# Substitutions in a nanobody against pyridoxal phosphate homeostasis protein

The target, bacterial pyridoxal phosphate homeostasis protein: MIRNRLQAVLGRIEAACTRSGRSAKEIELVLVSKQVDAGLIQEAYQTGIRDFGENRVQEWLAKRETLPRDIRWHMIGHLQTNKAKHVVGGVALIHSCDRLDLALELQKQAEKKGLTVQTLVQVNTSGEETKYGLSPAEVKKTVSEMCRFDRVKLGGLMTIGPFTSEESEIRKSFRTLREIRAELQNDFPSVDWHYLSMGMTNDFELAIEEGANCLRLGTAVFGARSKVEN

The starting nanobody: DVQLVESGGGLVQPGGSLRLSCAASGDNFIFNEMGWYRQAPGKQRELVATILLSGDTNYADSVKGRFTISRDNAKNTVYLQMNSLRPEDTAVYYCNAEWRFSFNYRGEYWGQGTLVTVSS

In silico complex, binder last:
Amino acid sequence: MIRNRLQAVLGRIEAACTRSGRSAKEIELVLVSKQVDAGLIQEAYQTGIRDFGENRVQEWLAKRETLPRDIRWHMIGHLQTNKAKHVVGGVALIHSCDRLDLALELQKQAEKKGLTVQTLVQVNTSGEETKYGLSPAEVKKTVSEMCRFDRVKLGGLMTIGPFTSEESEIRKSFRTLREIRAELQNDFPSVDWHYLSMGMTNDFELAIEEGANCLRLGTAVFGARSKVEN
Amino acid sequence: DVQLVESGGGLVQPGGSLRLSCAASGDNFIFNEMGWYRQAPGKQRELVATILLSGDTNYADSVKGRFTISRDNAKNTVYLQMNSLRPEDTAVYYCNAEWRFSFNYRGEYWGQGTLVTVSS
Repeated sequence: MIRNRLQAVLGRIEAACTRSGRSAKEIELVLVSKQVDAGLIQEAYQTGIRDFGENRVQEWLAKRETLPRDIRWHMIGHLQTNKAKHVVGGVALIHSCDRLDLALELQKQAEKKGLTVQTLVQVNTSGEETKYGLSPAEVKKTVSEMCRFDRVKLGGLMTIGPFTSEESEIRKSFRTLREIRAELQNDFPSVDWHYLSMGMTNDFELAIEEGANCLRLGTAVFGARSKVEN
Repeated sequence: DVQLVESGGGLVQPGGSLRLSCAASGDNFIFNEMGWYRQAPGKQRELVATILLSGDTNYADSVKGRFTISRDNAKNTVYLQMNSLRPEDTAVYYCNAEWRFSFNYRGEYWGQGTLVTVSS
């Protein structure tokens, strides 16, 4: 069941890459596991997938105890500063760093534990004031301050695309993130701005066409089977 | 661990046909790409055909129109239908499969090979 849906999604990823002149080997797939039982996560794990994204720290902490230790966990939801201590050392990548006070707390917790933390900067490229993420205008200044933290390792950018069916608006949002990454690579060349984490169930093909290399897919793999039609 | 097991090789006359099969033992793994390579005695291993999970195919020029690659994703099995065989198709044919879901989790697997001999 999960295997068949994942196969279909991987085929769509491959097709989108081919249409874009890209290799599917460029794409990292993160399965969004919020509100997904550990048994379904285990089923997906058995296909070879190792990257799972969680939105809420307490849900993640409870689930991880019964799951394989070689899962690479991603923090993809809004991270409260007082929860940073639980995440440092437990996740492979934080996608959702969108403010300096969170980055400072990540730095402090990483120092305490003798670790580094791999981090993406979340940018609000849709212009919706109620969404999390730095405004594009704030990015350069905030990144300049974050670069002073030697244990917060910046690796790219993340955005959540606009909630619309309008392709032009979706593409504009993703293109803006790609363009911001290009500017940051010029302005901060000592940082490897590799990741463009963008694209979810309803827009990942468009994200690939606009340069995404990390997709966050949940309902395409997990959600449809748990709904009323069962 | 994943193992690739080829079958279907053998001796055939020029103009004949063979069907190669390669099944992965590792029942739930999803391979992004599967394919066939061949190596004649004294020659480098060369690509014959590949097939992506989506069904997209790629063929070496020397086999286009004569060979057809296909896969059964439910069975983790790749096939090579070889028609209009020629003596120069004689080689050990190797199954290849690749999986990756991230930059950090990828691997490539090879079978042990199956011999195809085309001779009068």

Numbering runs sequentially along each chain, not by an antibody scheme. The binder's CDR1 lies against target helix residues Arg3, Leu6, Gln7, Leu10 and Thr47, while CDR2 meets target Glu14. CDR3 reaches across the target's Gly48–Arg50 loop to its Glu28–Leu29 strand and Lys25. All structures and binding effects here, however plausible, are computed rather than measured.

1. My prediction is that Ser102Asp + Asn104Val weakens binding. In CDR3, Ser102 hydrogen-bonds to target Asp51. Aspartate gains a salt bridge to target Arg72, which Val104 also touches, but puts a negative charge beside Asp51. Repulsion may explain why neighbouring CDR3 contacts disappear.

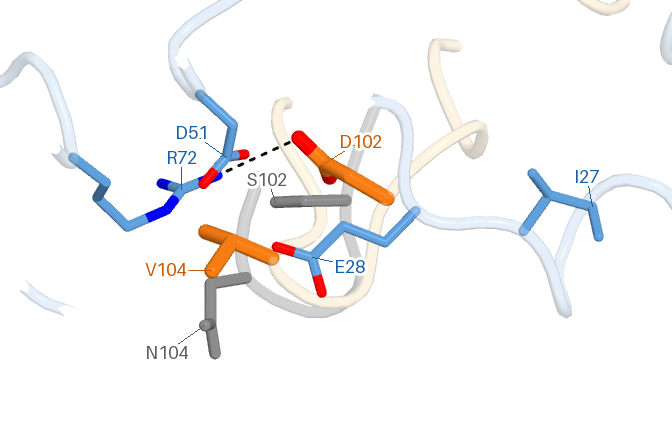
Ser102Asp + Asn104Val near target Glu28, Asp51 and Arg72, with old side chains gray, new ones orange and target residues blue. In every panel, a dashed line is a polar contact in that particular model; the description keeps to bonds found in a majority of the models.

2. Mutant Asn28Leu + Leu53Tyr is modelled as a severely compromised binder. Originally Asn28 contacts target Arg3 and Gln46, and Leu53 rests against target Gln7 and Leu10. Tyrosine may be too bulky there, but the mutant cannot be placed reliably, so the cause stays open.

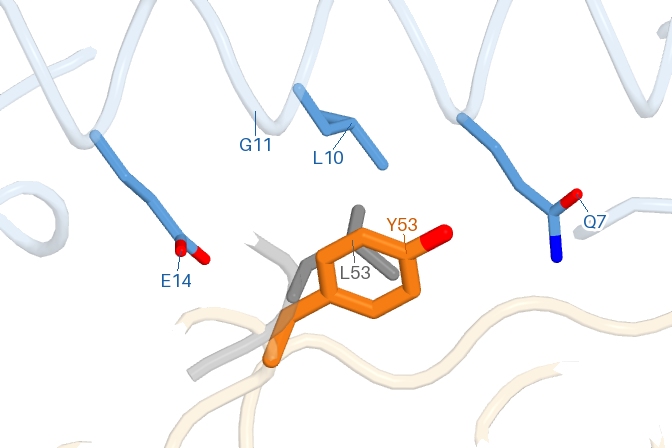
Leu53Tyr beside target Gln7, Leu10, Gly11 and Glu14.

3. For Leu53Ile, the computed call is improved binding, making it the current lead. Isoleucine keeps the contact with target Leu10 and the backbone hydrogen bond to target Glu14, and binder Leu52 now meets Glu14 too. Branching closer to the backbone may seat CDR2 better on the helix.

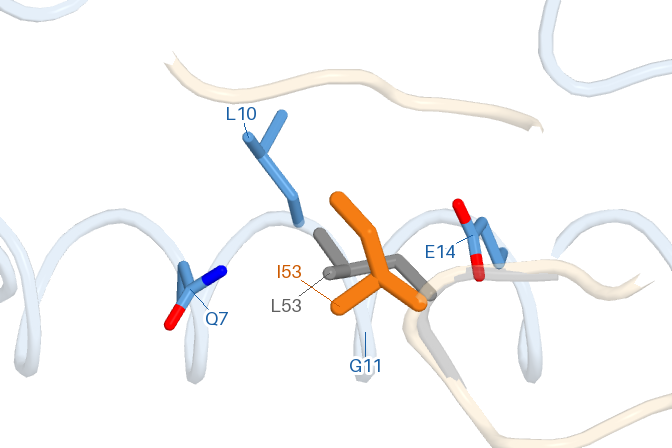
Leu53Ile beside target Gln7, Leu10, Gly11 and Glu14.

4. I expect Phe101Tyr to leave binding about unchanged, so the lead stays. This CDR3 ring still covers target Gly48 and Ile49, but gives up target Leu10 and its backbone pairing with target Leu29. Binder Ser102 also loses its bond to target Asp51, so neither hydrogen bond seems indispensable.

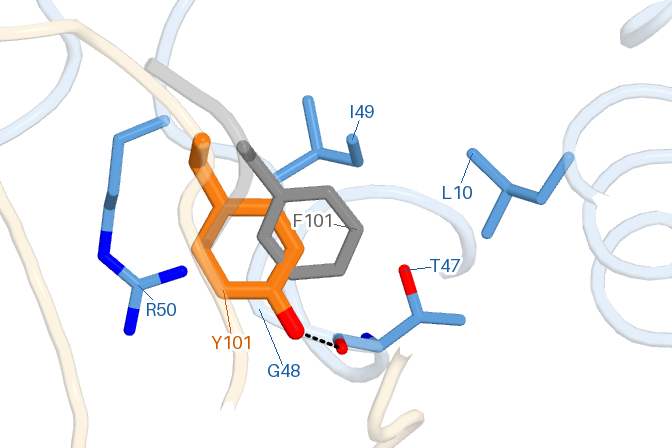
Phe101Tyr among target Leu10, Gly48 and Ile49.

5. Mutant Leu52Asn + Phe101Ile behaves as a weaker binder in the model. Asn52 hydrogen-bonds to target Glu14, but binder Ile53 and Ser54 lose their bonds to it. Ile101 loses target Leu10 and Leu29, as tyrosine does harmlessly, so I suspect the disturbed CDR2 or the missing aromatic ring.

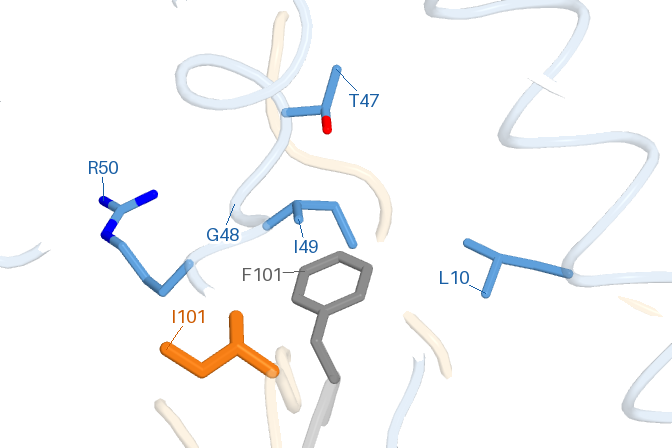
Phe101Ile among target Leu10, Gly48 and Ile49.

6. For Leu52Ile + Ser54Tyr + Ser102Thr, the prediction is much weaker binding. In the lead, Ser54 sits close against target Gly11 and Glu14, where a large ring might not fit. With no dependable arrangement for the mutant, however, contacts cannot identify the culprit.

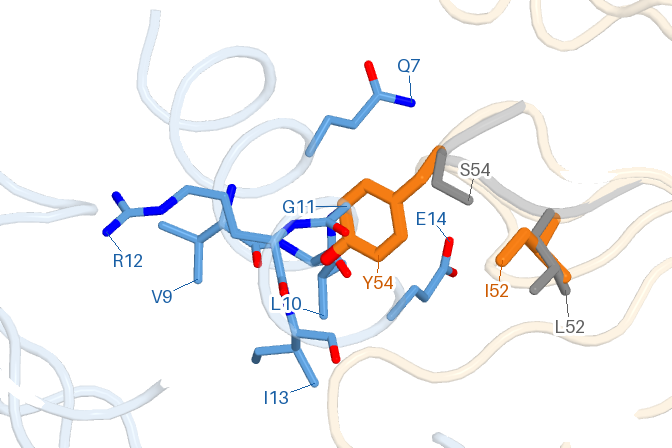
Ser54Tyr and Leu52Ile laid onto the earlier design's pose, along target Gln7, Leu10, Gly11 and Glu14.

7. My prediction is that Phe29Lys + Asn104Asp leaves binding much the same. Lys29 gives up phenylalanine's contacts with target Arg3, Thr47 and Gly48 and approaches the like-charged target Arg50. Asp104 loses a marginal contact with target Arg72. The contacts do not explain this tolerance, and neither substitution is kept.

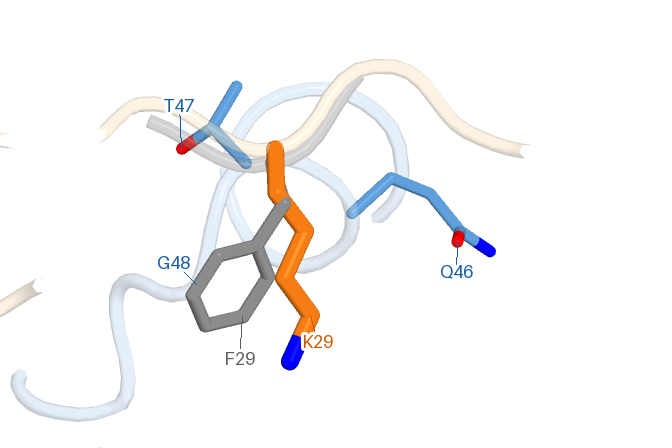
Phe29Lys beside target Gln46, Thr47 and Gly48.

8. Mutant Asn28Asp + Ser54Ala + Phe101Tyr is modelled as roughly equivalent to the lead, which stays. Asp28 leans on target Arg3, and Tyr101 this time retains target Leu10 and Leu29. Ala54 keeps its backbone bond to target Glu14, suggesting that the serine hydroxyl is dispensable.

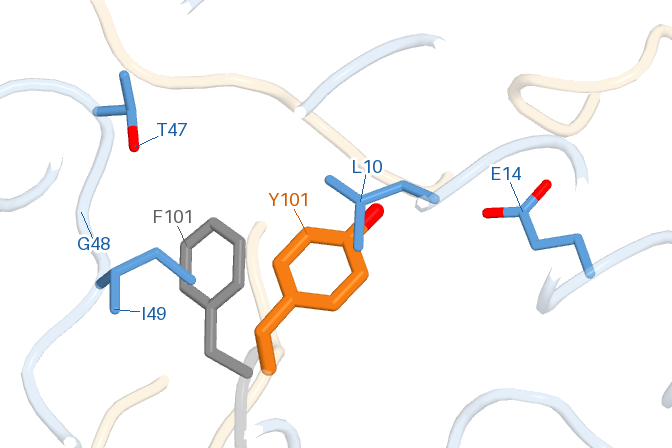
Phe101Tyr with target Leu10, Glu14, Gly48 and Ile49.

9. For Asn28Asp + Phe103Arg + Asn104Glu, the computed call is stronger binding, and all three join Ile53 in the current lead. Asp28 keeps asparagine's contacts. Arg103 lies against target Glu28 and His194, and Glu104 settles against target Arg72, which asparagine only grazes. Each new charge sits near an opposite one, a plausible benefit, though no single substitution can take the credit.

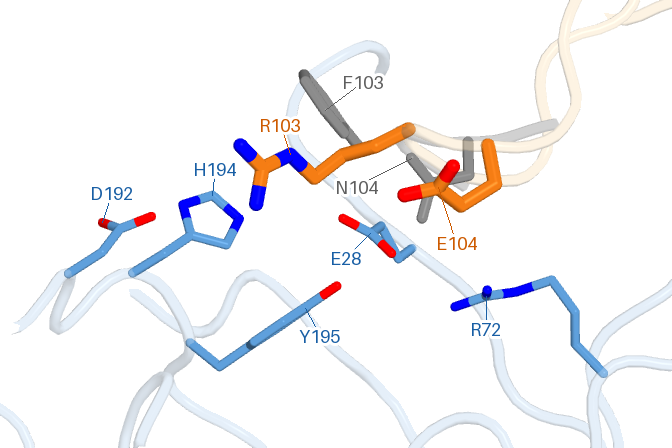
Phe103Arg and Asn104Glu near target Glu28, Arg72, Asp192 and His194.

10. I expect Phe29Asn + Ser54Lys + Asp56Leu to weaken binding greatly. Asn29 no longer covers target Thr47 and Gly48, and Leu56 cannot make aspartate's hydrogen bond to target Thr18. Lys54 still touches target Gly11 and Glu14. Since mutant 7 tolerates losing Phe29, the CDR2 changes are the likelier cause.

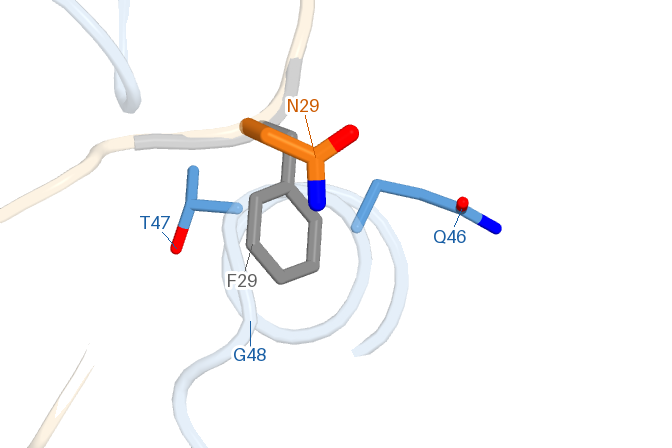
Phe29Asn beside target Gln46, Thr47 and Gly48.

11. Mutant Arg100Ser + Phe101Tyr comes out as a poorer predicted binder. Ser100 loses arginine's packing against target Lys25, although binder Glu33 and Glu98 gain salt bridges to that lysine. Tyr101 preserves the ring's contacts and is neutral in mutant 4, which points toward Arg100Ser.

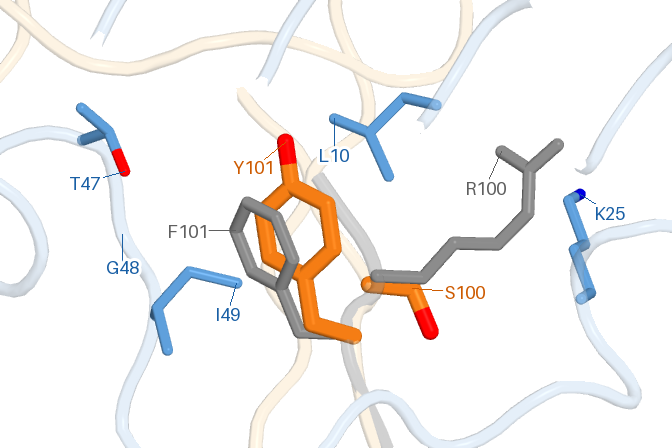
Arg100Ser + Phe101Tyr near target Leu10, Lys25, Gly48 and Ile49.

12. For Asp28Asn + Arg100Ser, the prediction is weakened binding. Asn28 keeps its backbone bond to target Arg3 but leaves target Gln46. Ser100 again lets go of target Lys25, and the same salt bridges appear. The repeat suggests that the long arginine is useful, without isolating it.

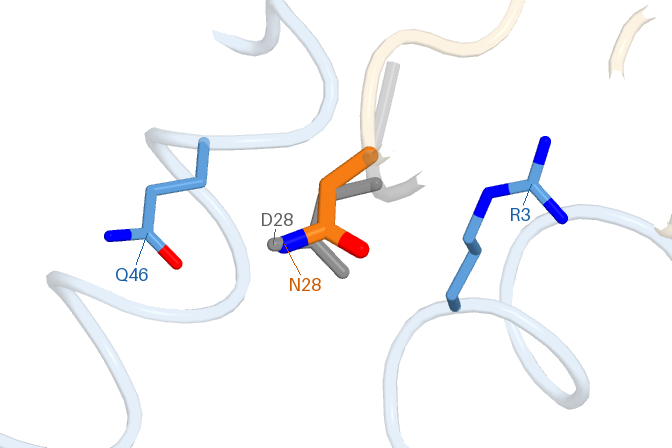
Asp28Asn beside target Arg3 and Gln46.

13. My prediction is that Ile53Met + Arg103Thr weakens binding sharply. Met53 still reaches target Gln7 and Leu10 but loses Gly11 and Glu14, including the backbone bond. Thr103 hydrogen-bonds to target Glu28, yet lacks the positive charge and the contact with target His194. Either loss could matter.

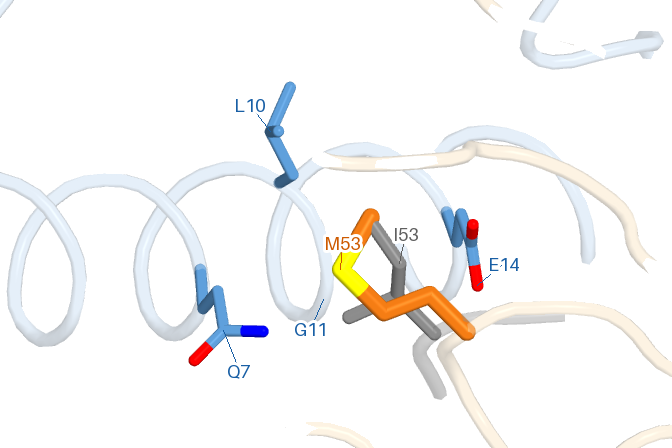
Ile53Met beside target Gln7, Leu10, Gly11 and Glu14.

14. Mutant Ser54Asn + Trp99Leu is modelled as an improved binder and becomes the current lead. Asn54 keeps serine's packing against target Gly11 and Glu14, along with the backbone bond. Leu99 just brushes target Gly48, whereas tryptophan has no lasting contact. The benefit may be indirect: binder Asp28 gains a salt bridge to target Arg3, and binder Phe101 regains target Leu10.

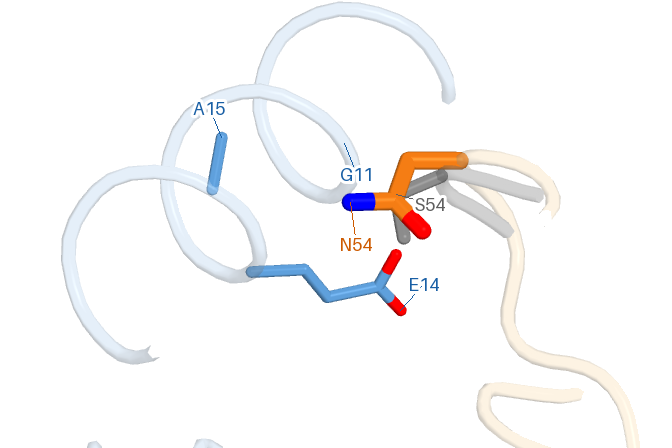
Ser54Asn beside target Gly11, Glu14 and Ala15.

15. For Leu52Phe, the computed call is far weaker binding. Phenylalanine still touches target Glu14, but binder Ile53 and Asn54 both lose their backbone bonds to it. The larger ring probably displaces CDR2, and as a lone substitution it gives the clearest evidence that this geometry matters.

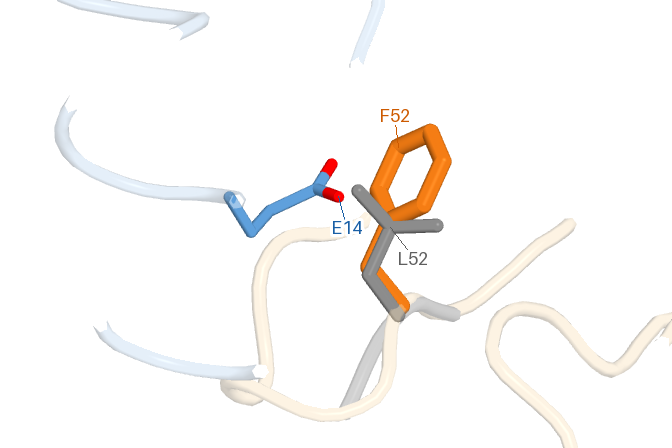
Leu52Phe beside target Glu14.

16. I expect Phe101Asp + Tyr105His to weaken binding severely. Asp101 abandons the patch formed by target Leu10, Gly48 and Ile49, pairing with target Arg72 but approaching the like-charged target Asp51. His105 loses tyrosine's contact with target Arg50, and CDR2's backbone bonds to target Glu14 also go. A carboxylate is probably a poor replacement for a ring on a nonpolar surface.

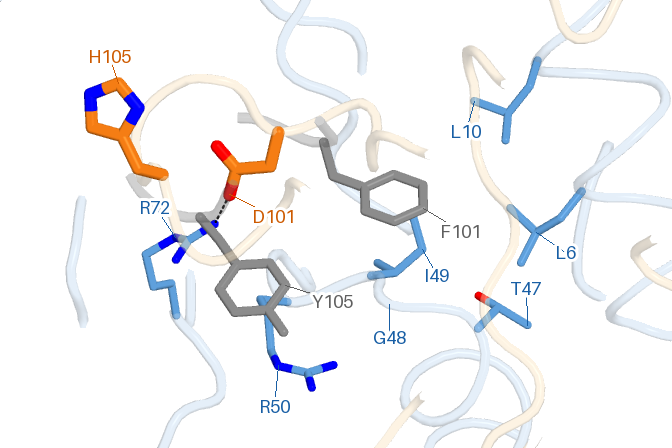
Phe101Asp + Tyr105His near target Leu10, Ile49, Arg50 and Arg72.

The best design overall is mutant 14, carrying Asn28Asp + Leu53Ile + Ser54Asn + Trp99Leu + Phe103Arg + Asn104Glu. It is predicted to bind far better than the starting nanobody, with a confidently modelled interface.

Its sequence: DVQLVESGGGLVQPGGSLRLSCAASGDDFIFNEMGWYRQAPGKQRELVATILINGDTNYADSVKGRFTISRDNAKNTVYLQMNSLRPEDTAVYYCNAELRFSREYRGEYWGQGTLVTVSS

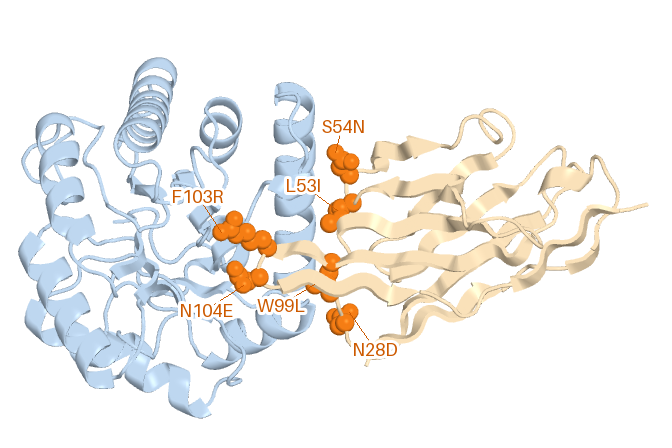
The whole final complex, with the target pale blue, the binder pale orange and side chains that differ from the start as orange spheres.

The predictions favor a binder whose CDR2 backbone, at positions 53 and 54, hydrogen-bonds to target Glu14. That works best with leucine at 52, isoleucine at 53 and a modest side chain such as asparagine at 54. Nonpolar contact comes from binder Ile30 against the target helices and an aromatic ring at binder 101, phenylalanine or tyrosine, over target Leu10, Gly48 and Ile49.

Around this core, they favor complementary charges: binder Asp28 at target Arg3, binder Glu104 near target Arg72, and binder Arg103, which in the final model forms salt bridges with target Glu28 and Asp192. Binder Arg100 against target Lys25 and binder Tyr105 against target Arg50 also seem worth keeping.

The clearest thing to avoid is phenylalanine at binder 52. On the less certain evidence of combined substitutions, the predictions also disfavor long or bulky side chains at binder 53 and 54, serine at 100, and aspartate at 101 or 102, close to target Asp51.